# Remodelling a Nanobody Interface on a Streptomyces Acetyltransferase

## Target, site and starting design

The target was L-2,4-diaminobutyric acid acetyltransferase from *Streptomyces regalis*, an enzyme that acts in the biosynthesis of the protective solute ectoine. The chain studied may be only one domain of it.

Target sequence: MKARLRHPHVQDGAAVWGLARDVGLADLDPSYSYLMWCRDFAATSVVARPTDGGAPLGFVTGYRRPEAADTLFVRQVAVARAARDQGLELAMLEWLAGNVPDLRYVETTVTPDDEPAARLFSAFAAANHGQPHRHALFAPDQFPDSHEPEILFRIRL

The binder was a nanobody, a single antibody domain that reaches its target mainly through three loops, CDR1 to CDR3. Residues in both chains were numbered sequentially, not by an antibody scheme.

Starting binder sequence: QVQLVESGGGVVQTGDSLMLSCTVSGHTSNIDRIGWFRQTPRKQREFVAAIYVDNGGTIYGNSVKGRFTVSRDNAKNMVYLRMNSLKPEDTAVYFCAVLLDVVLGESESEIKNYWGQGTQVTVSS

Modelled complex:
């Protein structure tokens, strides 16, 4: 299968939301949020589609940190069931590293029970000849609504 | 499978125009876009301009919008970069590139791109 990776447009927002809903993302946002991601954060996000057309196979939403312009923060990664276990998540992260200018770091947060995310970002770090630098970013007591800690994974490119 | 040869680089003055050419030879079936990147010795490679092969649309880096134009001659297998109103900051090695779609289903899915060897553009103040 061939996938075409491109920065999204706002017109992708509905389909991106549909993919996020269909794969059961635990942190699914309202559809409004995906319109915002695909409009205002298009240059730091990516959508993968089959080369012969059709629904998205995957996406990554991210933004350049306002306080650290050399750092891309990855908010969500999602892959359709039909494209699962084919390396698309890693390909999308590597695509962003090569298609978002002036990056030195990629960051994300991972909860302790999210082993697939931990494996993905460790593989991304290994592809960049390193390991994730990890530390607790948000403690449970910072959340008003019972939340696991969020562990920062920081990856030098 | 794909070879890229840039030409047209040189030394020019601020405000001048220059046109770079790229001959694209060989074949692959998964080309997304063809375009231009540039690099100075101490910076990451910067995107300049590209053409999407499926619809002919063009895209430009913010630093070159309005000054540079990318175009393609399919009959001659050529891609061009017309650079107007050149500034010293445009001094770089310019690379032609073929950027591919991702091939899924391998144990390692890689983004494979083809690059030329580059042509130097130097803009004097």
């Amino acid at each position: 299968m061939k996938a075409r990776l491109r920065h999204p447009h706002v017109q992708d927002g509905a389909a991106v939301w549909g993919l996020a809903r269909d794969v059961g993302l635990a942190d699914l946002d309202p559809s409004y949020s995906y319109l915002m991601w695909c409009r205002d954060f298009a240059a730091t996000s990516v959508v993968a589609r089959p080369t012969d057309g059709g629904a998205p196979l995957g996406f990554v939403t991210g933004y350049r940190r306002p306080e650290a312009a050399d750092t891309l923060f990855v908010r969500q990664v999602a892959v359709a069931r039909a494209a699962r276990d084919q390396g698309l998540e890693l390909a999308m992260l590597e695509w962003l590293a090569g298609n978002v200018p002036d990056l030195r770091y990629v960051e994300t947060t991972v909860t302790p029970d999210d082993e697939p995310a931990a494996r993905l970002f460790s593989a991304f770090a290994a592809a960049n000849h390193g390991q994730p630098h990890r530390h607790a970013l948000f403690a449970p007591d910072q959340f008003p609504d019972s939340h696991e800690p969020e562990i920062l994974f920081r990856i030098r490119l | 499978q794909v070879q890229l040869v840039e030409s047209g680089g040189g030394v020019v003055q601020t405000g001048d125009s220059l046109m770079l050419s790229c001959t694209v030879s060989g074949h692959t079936s998964n080309i997304d876009r063809i375009g231009w990147f540039r690099q100075t010795p101490r910076k990451q490679r910067e995107f300049v301009a590209a053409i999407y092969v499926d619809n002919g649309g063009t895209i430009y880096g913010n630093s070159v919008k309005g000054r540079f134009t990318v175009s393609r001659d399919n009959a001659k297998n050529m891609v061009y970069l017309r650079m107007n109103s050149l500034k010293p900051e445009d001094t770089a090695v310019y690379f032609c590139a073929v950027l591919l779609d991702v091939v899924l289903g391998e144990s390692e899915s890689e983004i494979k791109n083809y690059w030329g060897q580059g042509t130097q553009v130097t803009v004097s103040s």

Both the complexes and the binding outcomes described here were computed from models, not measured; whether any of these designs truly binds is unknown.

The site combined two surfaces. One was the target's first strand, Met1 to Arg6, where the basic side chains of Lys2, Arg4 and Arg6 alternate with Ala3 and Leu5. The other was a helical face including Leu88, Ala91, Glu94, Trp95 and Asn99, with Gln86 and Gly87 just before it. In the starting model, binder Asp32 (CDR1), Asp54 (CDR2) and Asp101 (CDR3) formed salt bridges with the arginines, Tyr52 (CDR2) packed on Arg6, and CDR3 ran along the strand and helix. Each round tested one or more swaps on the working design, the best found so far.

## S109A

Given S109A, the variant was expected to surpass the working design in binding the target, and the swap was carried forward. Ser109, in CDR3, had used its side chain to hydrogen-bond to the backbone of target Gln86 while packing on Gly87. Ala109 kept the Gly87 contact and paired with Gln86 backbone to backbone. A small, nonpolar side chain probably suited this close approach, although Ile111 lost its packing on Trp95.

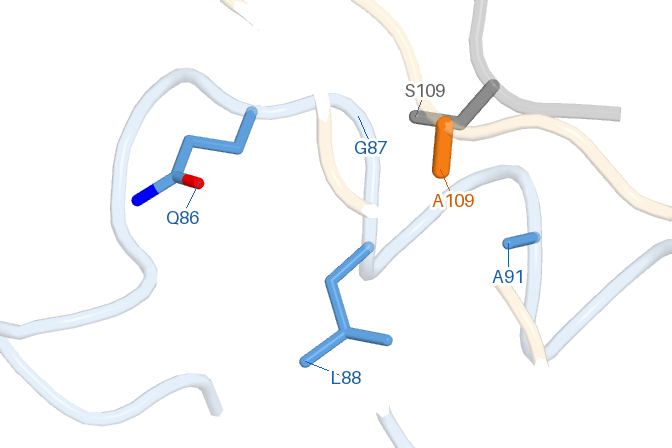
Close-up of S109A near target Gln86, Gly87, Leu88 and Ala91, with the old side chain in gray, the new one in orange and the target's residues in blue. Dashes in these pictures mark polar contacts in a single prediction; only those that persist from model to model count as bonds in the text.

## S29Y/R33N/D54Q/S107T

For S29Y/R33N/D54Q/S107T, the predicted direction of binding to the target was steeply downward, and the working design was retained. Ser29 and Arg33, both in CDR1, had hydrogen-bonded to target Lys2 and Asn99. Asp54 had bridged Arg4 and Arg6, while Ser107 in CDR3 had made only marginal contact. The variant could not be placed reliably, so its new contacts remain unknown. Replacing Asp54 with neutral Gln removed a charge suited to the arginines, a likely contributor, but the four effects were not separated.

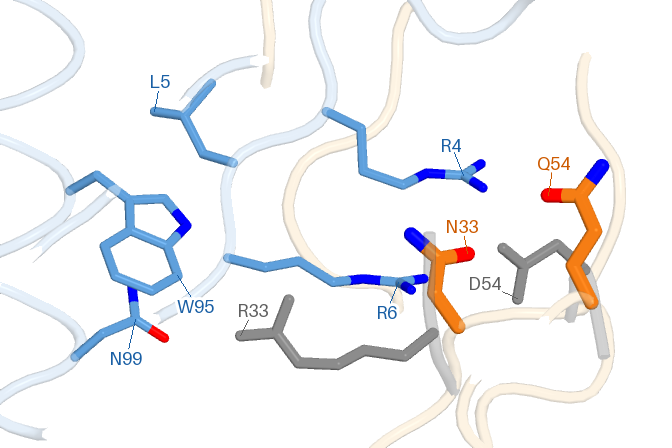
Close-up of D54Q and R33N near target Arg4, Leu5, Arg6, Trp95 and Asn99, with the variant laid onto the earlier design's pose.

## N30Y/R33M/Y52F/L104R

Once assessed, N30Y/R33M/Y52F/L104R was predicted to underperform the working design by a wide margin, and it was set aside. Asn30 had packed on target Lys2, Arg33 had hydrogen-bonded to Asn99, and Tyr52 had packed on Arg6. Leu104, in CDR3, had lain against Met1, Gln86 and Leu88. No dependable complex emerged for the variant. A charged Arg at 104 was probably ill suited to that largely nonpolar contact, though the round could not assign the loss to any one swap.

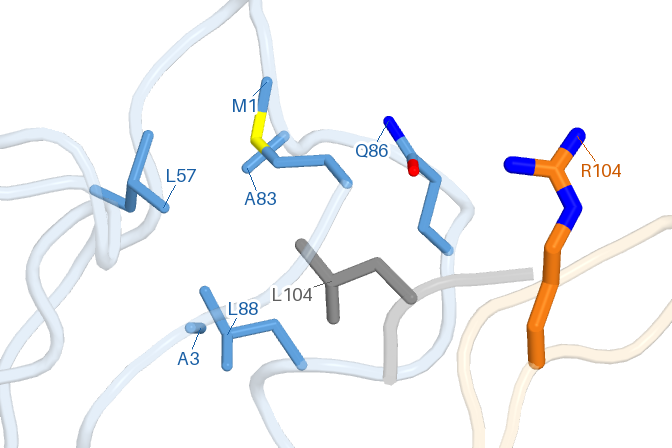
Close-up of L104R near target Met1, Ala3, Leu57, Ala83, Gln86 and Leu88, with the variant laid onto the earlier design's pose.

## Y52L

Given Y52L, the variant was expected to fall far short of the working design in binding the target, so Tyr52 stayed. This CDR2 residue had packed on target Arg6; Leu52 only grazed it. Arg33 also came close to Arg6, placing like charges together, while Ser29 lost its hydrogen bond to Lys2 and Asp101 its packing on Arg4. The smaller, non-aromatic side chain probably covered Arg6 less well in this setting.

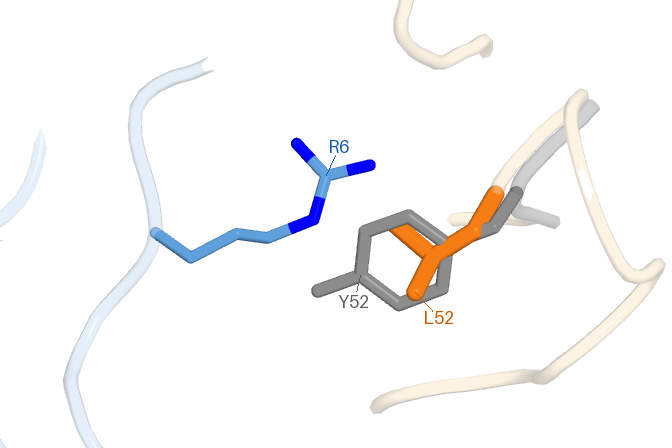
Close-up of Y52L beside target Arg6.

## D101T/L104F

For D101T/L104F, no clear change in binding to the target was predicted, and the working design was kept. Asp101 had packed on target Arg4 and Thr51 and bridged Arg4; Thr101 made only slight contact with Arg4. Phe104 exchanged a backbone pairing with Met1 for one with Ala3 and packed more widely, reaching Gly87 and Ala91. The binder also shifted, giving up CDR1 contacts with Lys2 and Arg4 and gaining framework contacts. The larger nonpolar surface at 104 may have offset the lost charge at 101, but the paired swaps left this untested.

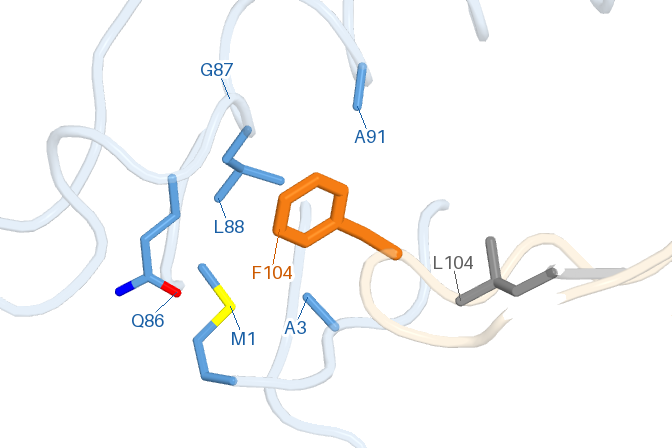
Close-up of L104F near target Met1, Ala3, Gln86, Gly87, Leu88 and Ala91, with the old binder laid onto the new pose.

## D54E/S107F

Once assessed, D54E/S107F was predicted to underperform the working design severely, and neither swap was adopted. Asp54 had bridged target Arg4 and Arg6, and Ser107 had sat at the edge of Asp85, Gln86 and Gly87. The variant gave no model firm enough to interpret. Glu preserves the negative charge, so charge alone cannot account for the result. Its longer side chain or the bulky Phe107 might have been responsible, and the two were not tested apart.

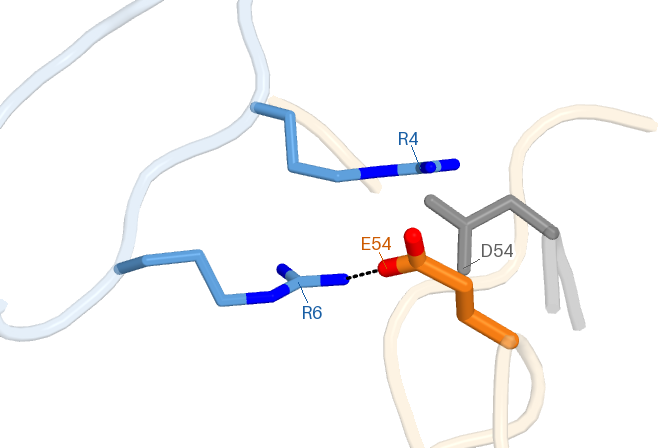
Close-up of D54E near target Arg4 and Arg6.

## N113R

Given N113R, the variant was expected to fall short of the working design in binding the target, and Asn113 was kept. This residue, near the end of CDR3, had no steady contact with the target. Arg113 merely brushed Gly98 and Asn99. Ile111 regained its packing on Trp95, but Ser29 lost its hydrogen bond to Lys2. These mixed changes did not clearly explain the decline.

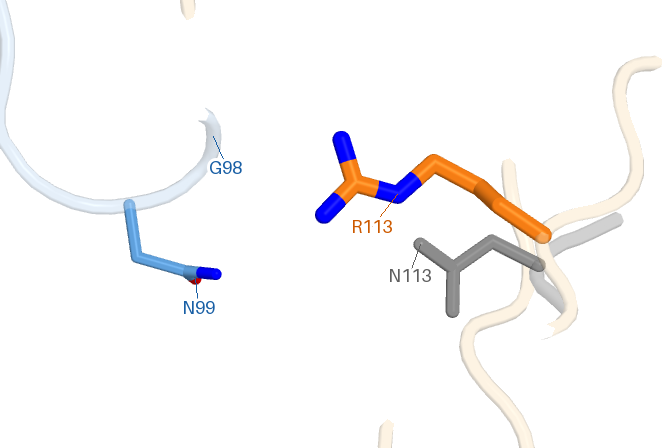
Close-up of N113R near target Gly98 and Asn99.

## D101L

For D101L, the predicted direction of binding to the target was downward, so Asp101 remained in the working design. Leu101 still packed on target Arg4 and Thr51 and added Lys2, but it could not keep the salt bridge with Arg4. Elsewhere, Asn30 gained a hydrogen bond to Lys2, while Ala109 lost its backbone pairing with Gln86. Losing a negative charge beside a basic strand was a plausible cost that the added nonpolar contact did not repay.

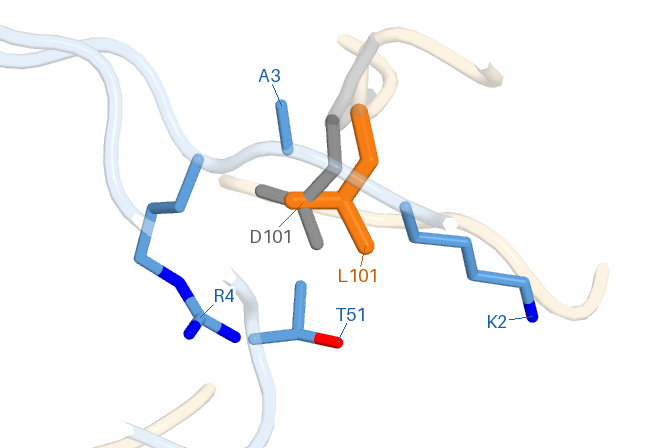
Close-up of D101L near target Lys2, Ala3, Arg4 and Thr51.

## N30D/Y52L/V103D/N113R

Once assessed, N30D/Y52L/V103D/N113R was predicted to outperform the working design by a wide margin, and all four swaps were carried forward. Asp30 (CDR1) and Asp103 (CDR3) each packed on target Lys2 and formed a salt bridge with it; Asn30 had only packed there, and Val103 had made slight contact. Leu52 packed on Arg6, and Arg113 again touched Gly98 and Asn99 lightly. The hydrogen bonds from Ser29 to Lys2 and Arg33 to Asn99 disappeared. The two new acids facing Lys2 were the likeliest source of the gain, especially as Y52L and N113R had each been unfavorable alone, but the round did not isolate them.

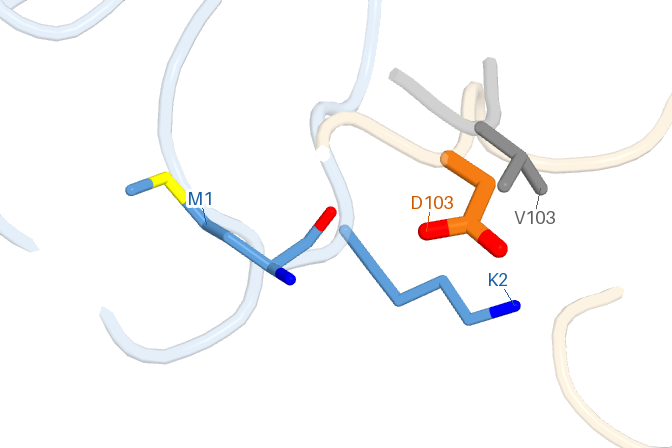
Close-up of V103D near target Met1 and Lys2.

## D30E/D32Q/D54Y/L99S

Given D30E/D32Q/D54Y/L99S, the variant was expected to fall far short of the working design in binding the target, and all four were dropped. Glu30 kept both the packing and the salt bridge with target Lys2. Gln32 and Tyr54, however, replaced acids that had bridged Arg4 and Arg6, leaving only packing. Ser99 lost the slight contact that Leu99 in CDR3 had made with Trp95 and Asn99. Loss of two negative charges facing the arginines probably weighed most, though the shares were not resolved.

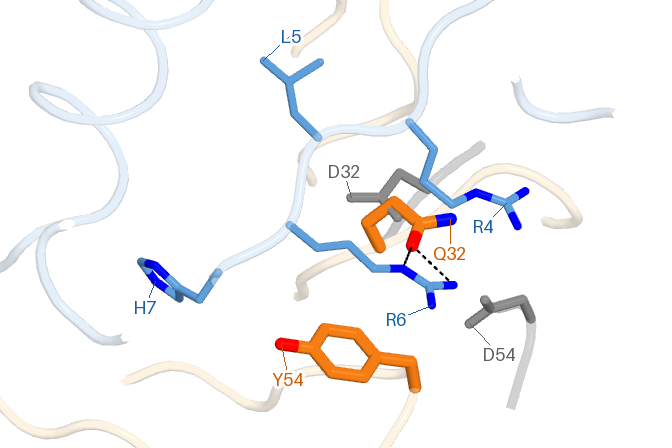
Close-up of D32Q and D54Y near target Arg4, Leu5, Arg6 and His7.

## L52I

For L52I, the predicted direction of binding to the target was sharply downward, and Leu52 was retained. Leu52 had packed on target Arg6, whereas Ile52 scarcely reached it. Asp32 also lost its packing and salt bridge with Arg4, and Glu108 its hydrogen bond to the backbone of Gly87. Both side chains are nonpolar, so the difference probably lay in shape rather than polarity.

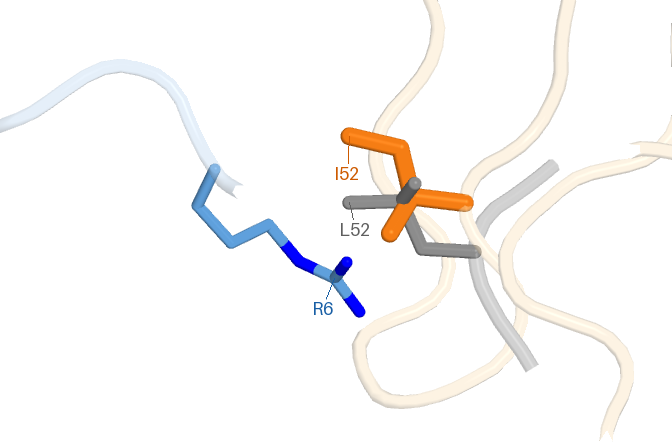
Close-up of L52I beside target Arg6.

## D103L

Once assessed, D103L was predicted to underperform the working design, and Asp103 was kept. Asp103 had packed on target Lys2 and bridged it; Leu103 made only faint contact with Met1 and Lys2. Asp30 also lost its packing on Lys2. The decline was consistent with the value of a negative charge opposite this lysine.

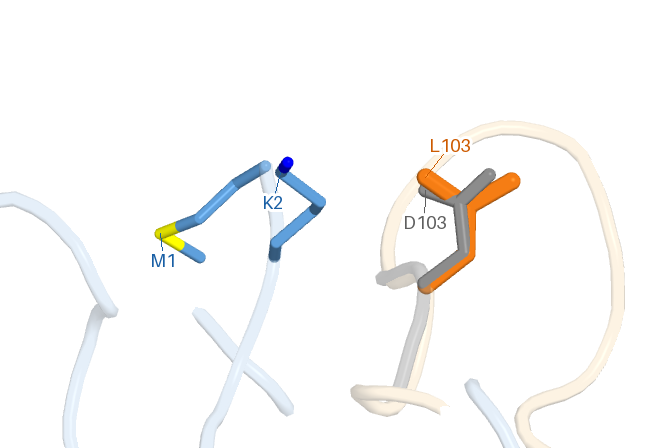
Close-up of D103L near target Met1 and Lys2.

## I34M/D101L

Given I34M/D101L, the variant was expected to surpass the working design in binding the target, and both swaps were carried forward. Position 34, in CDR1, had no steady target contact before or after. Asp101 had bridged target Arg4 and packed on Thr51; Leu101 packed on Lys2, Arg4 and Thr51 instead. D101L had been unfavorable alone in an earlier background. Acids at 30 and 103 may since have made the charge at 101 less necessary, but I34M could also have contributed.

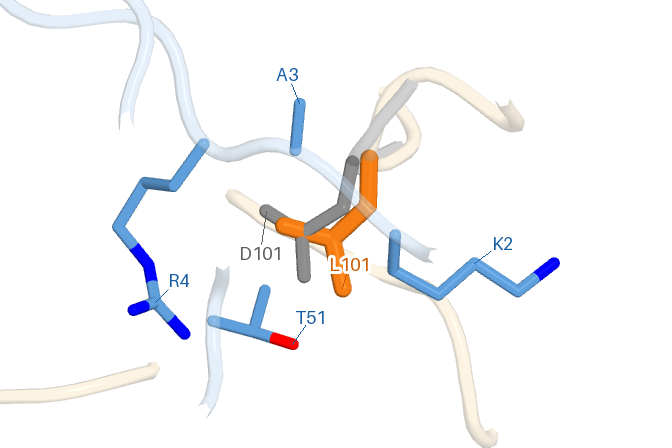
Close-up of D101L near target Lys2, Ala3, Arg4 and Thr51.

## L101V/V102E/G105L/I111V

For L101V/V102E/G105L/I111V, the predicted direction of binding to the target was steeply downward, and the working design stood. All four positions lie in CDR3. Leu101 had packed on target Lys2, Arg4 and Thr51; Val102 had paired with the Ala3 backbone and packed on Leu5; Gly105 had hydrogen-bonded to Gln86 through its own backbone; and Ile111 had packed on Ala91, Glu94 and Trp95. The variant's pose was too uncertain to read. A charged Glu against Leu5 was one probable fault among four untested separately.

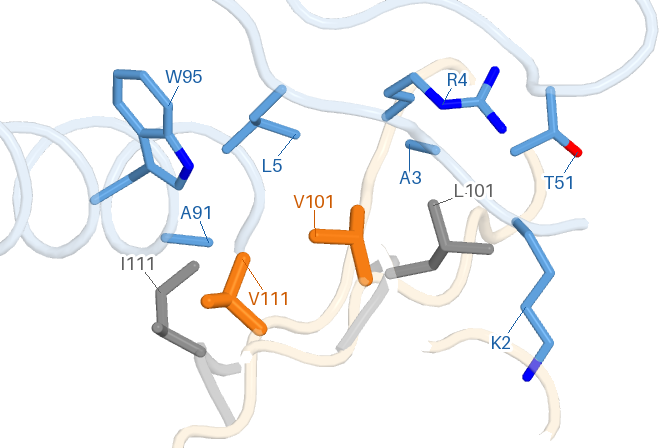
Close-up of I111V and L101V near target Lys2, Ala3, Arg4, Leu5, Thr51, Ala91 and Trp95, with the variant laid onto the earlier design's pose.

## D32N

Once assessed, D32N was predicted to underperform the working design by a wide margin, and Asp32 was preserved. This CDR1 residue had formed salt bridges with target Arg4 and Arg6. Asn is similar in size but neutral, so the missing charge was the likely cause. The model did not settle on a credible arrangement in which to check the replacement contacts.

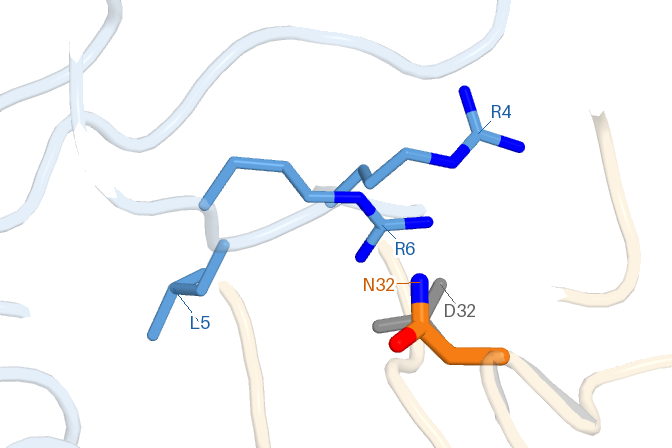
Close-up of D32N near target Arg4, Leu5 and Arg6, with the variant laid onto the earlier design's pose.

## L104D/I111T

Given L104D/I111T, the variant was expected to fall far short of the working design in binding the target, and neither swap was kept. Leu104 had packed on target Met1, Ala3, Gln86 and Leu88, and Ile111 on Ala91, Glu94 and Trp95. Both replacements were more polar, which probably suited these mainly nonpolar contacts poorly. Without a reliable pose, their separate effects could not be judged.

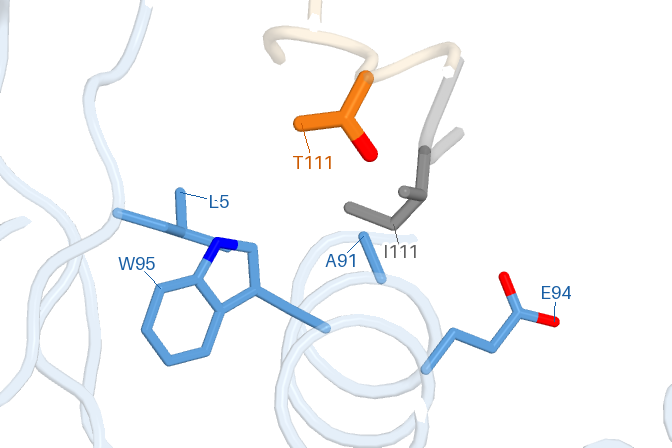
Close-up of I111T near target Leu5, Ala91, Glu94 and Trp95, with the variant laid onto the earlier design's pose.

## A109L

For A109L, the predicted direction of binding to the target was strongly downward, so Ala109 was retained. It had paired with the Gln86 backbone and packed on target Gly87. In the variant, the binder adopted a different pose, with Leu109 pairing with Ala3 and packing on Leu5. The larger side chain was probably too bulky for the original arrangement.

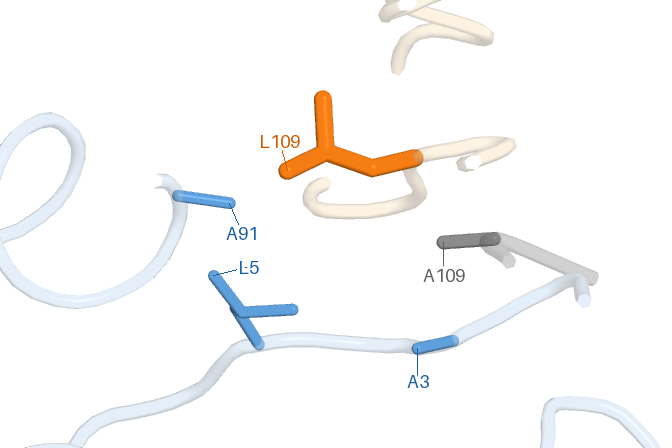
Close-up of A109L near target Ala3, Leu5 and Ala91, with the old binder laid onto the new pose.

## D32P

Once assessed, D32P was predicted to underperform the working design by a wide margin, and the swap was rejected. Asp32 had bridged target Arg4 and Arg6; Pro carries no charge and could not replace those interactions. As with D32N, loss of the acid was the simplest inference, although no trustworthy pose was available to show what took its place.

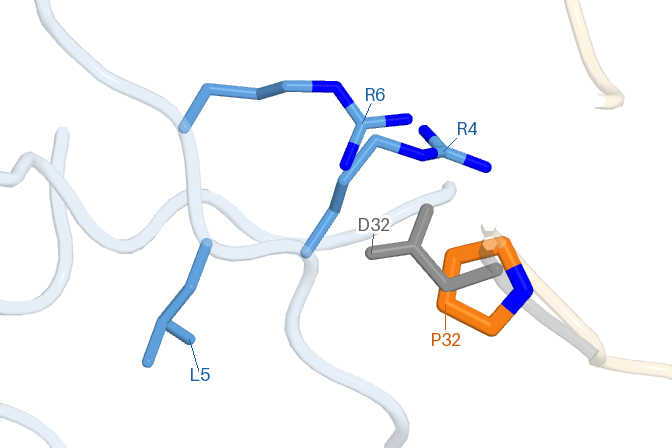
Close-up of D32P near target Arg4, Leu5 and Arg6, with the variant laid onto the earlier design's pose.

## The final design

The best design overall was the one established by I34M/D101L. Relative to the start it carried N30D, I34M, Y52L, D101L, V103D, S109A and N113R, and it was predicted to bind far better.

Final binder sequence: QVQLVESGGGVVQTGDSLMLSCTVSGHTSDIDRMGWFRQTPRKQREFVAAILVDNGGTIYGNSVKGRFTVSRDNAKNMVYLRMNSLKPEDTAVYFCAVLLLVDLGESEAEIKRYWGQGTQVTVSS

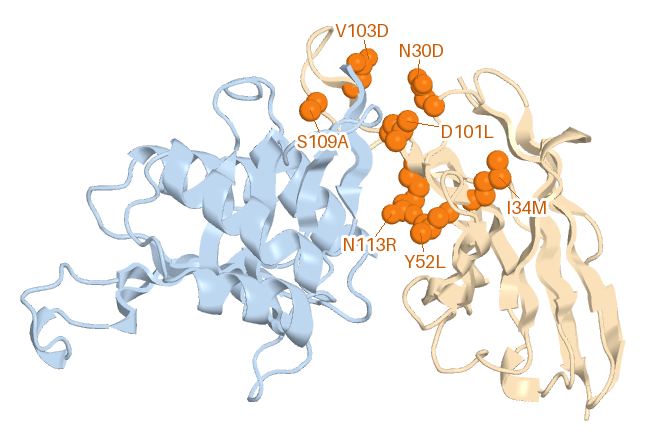
The whole final complex, with the target in pale blue, the binder in pale orange and the side chains that differ from the start shown as orange spheres.

## What this target wants from a binder

The predictions favored acids against the target's basic strand. Asp32 was the clearest case: Asn and Pro each failed alone, and Gln failed within a group. Asp54 also appeared worth keeping, although its replacements, including Glu, were tested only alongside other swaps. Facing Lys2, Asp103 was supported by the decline with Leu; Asp30 was promising but never isolated.

Nonpolar side chains were favored where CDR3 met the strand and helix. Leu104 and Ile111 filled these roles. Phe104 appeared tolerable in a paired swap, while polar or charged replacements at 104 occurred only in failing combinations. Position 109 favored a small residue: Ala improved on Ser, and Leu was strongly disfavored.

Other preferences depended on context. Leu52 was unfavorable alone in the early background but belonged to a successful group, after which Ile was a poor substitute. Leu101 likewise changed from unfavorable to acceptable once its surroundings differed and Met34 accompanied it. The benefits of Met34 and Arg113 remain unproven. The predictions therefore advise against removing the acid at 32, adding bulk at 109, or assuming that a swap judged in one background will behave the same in another.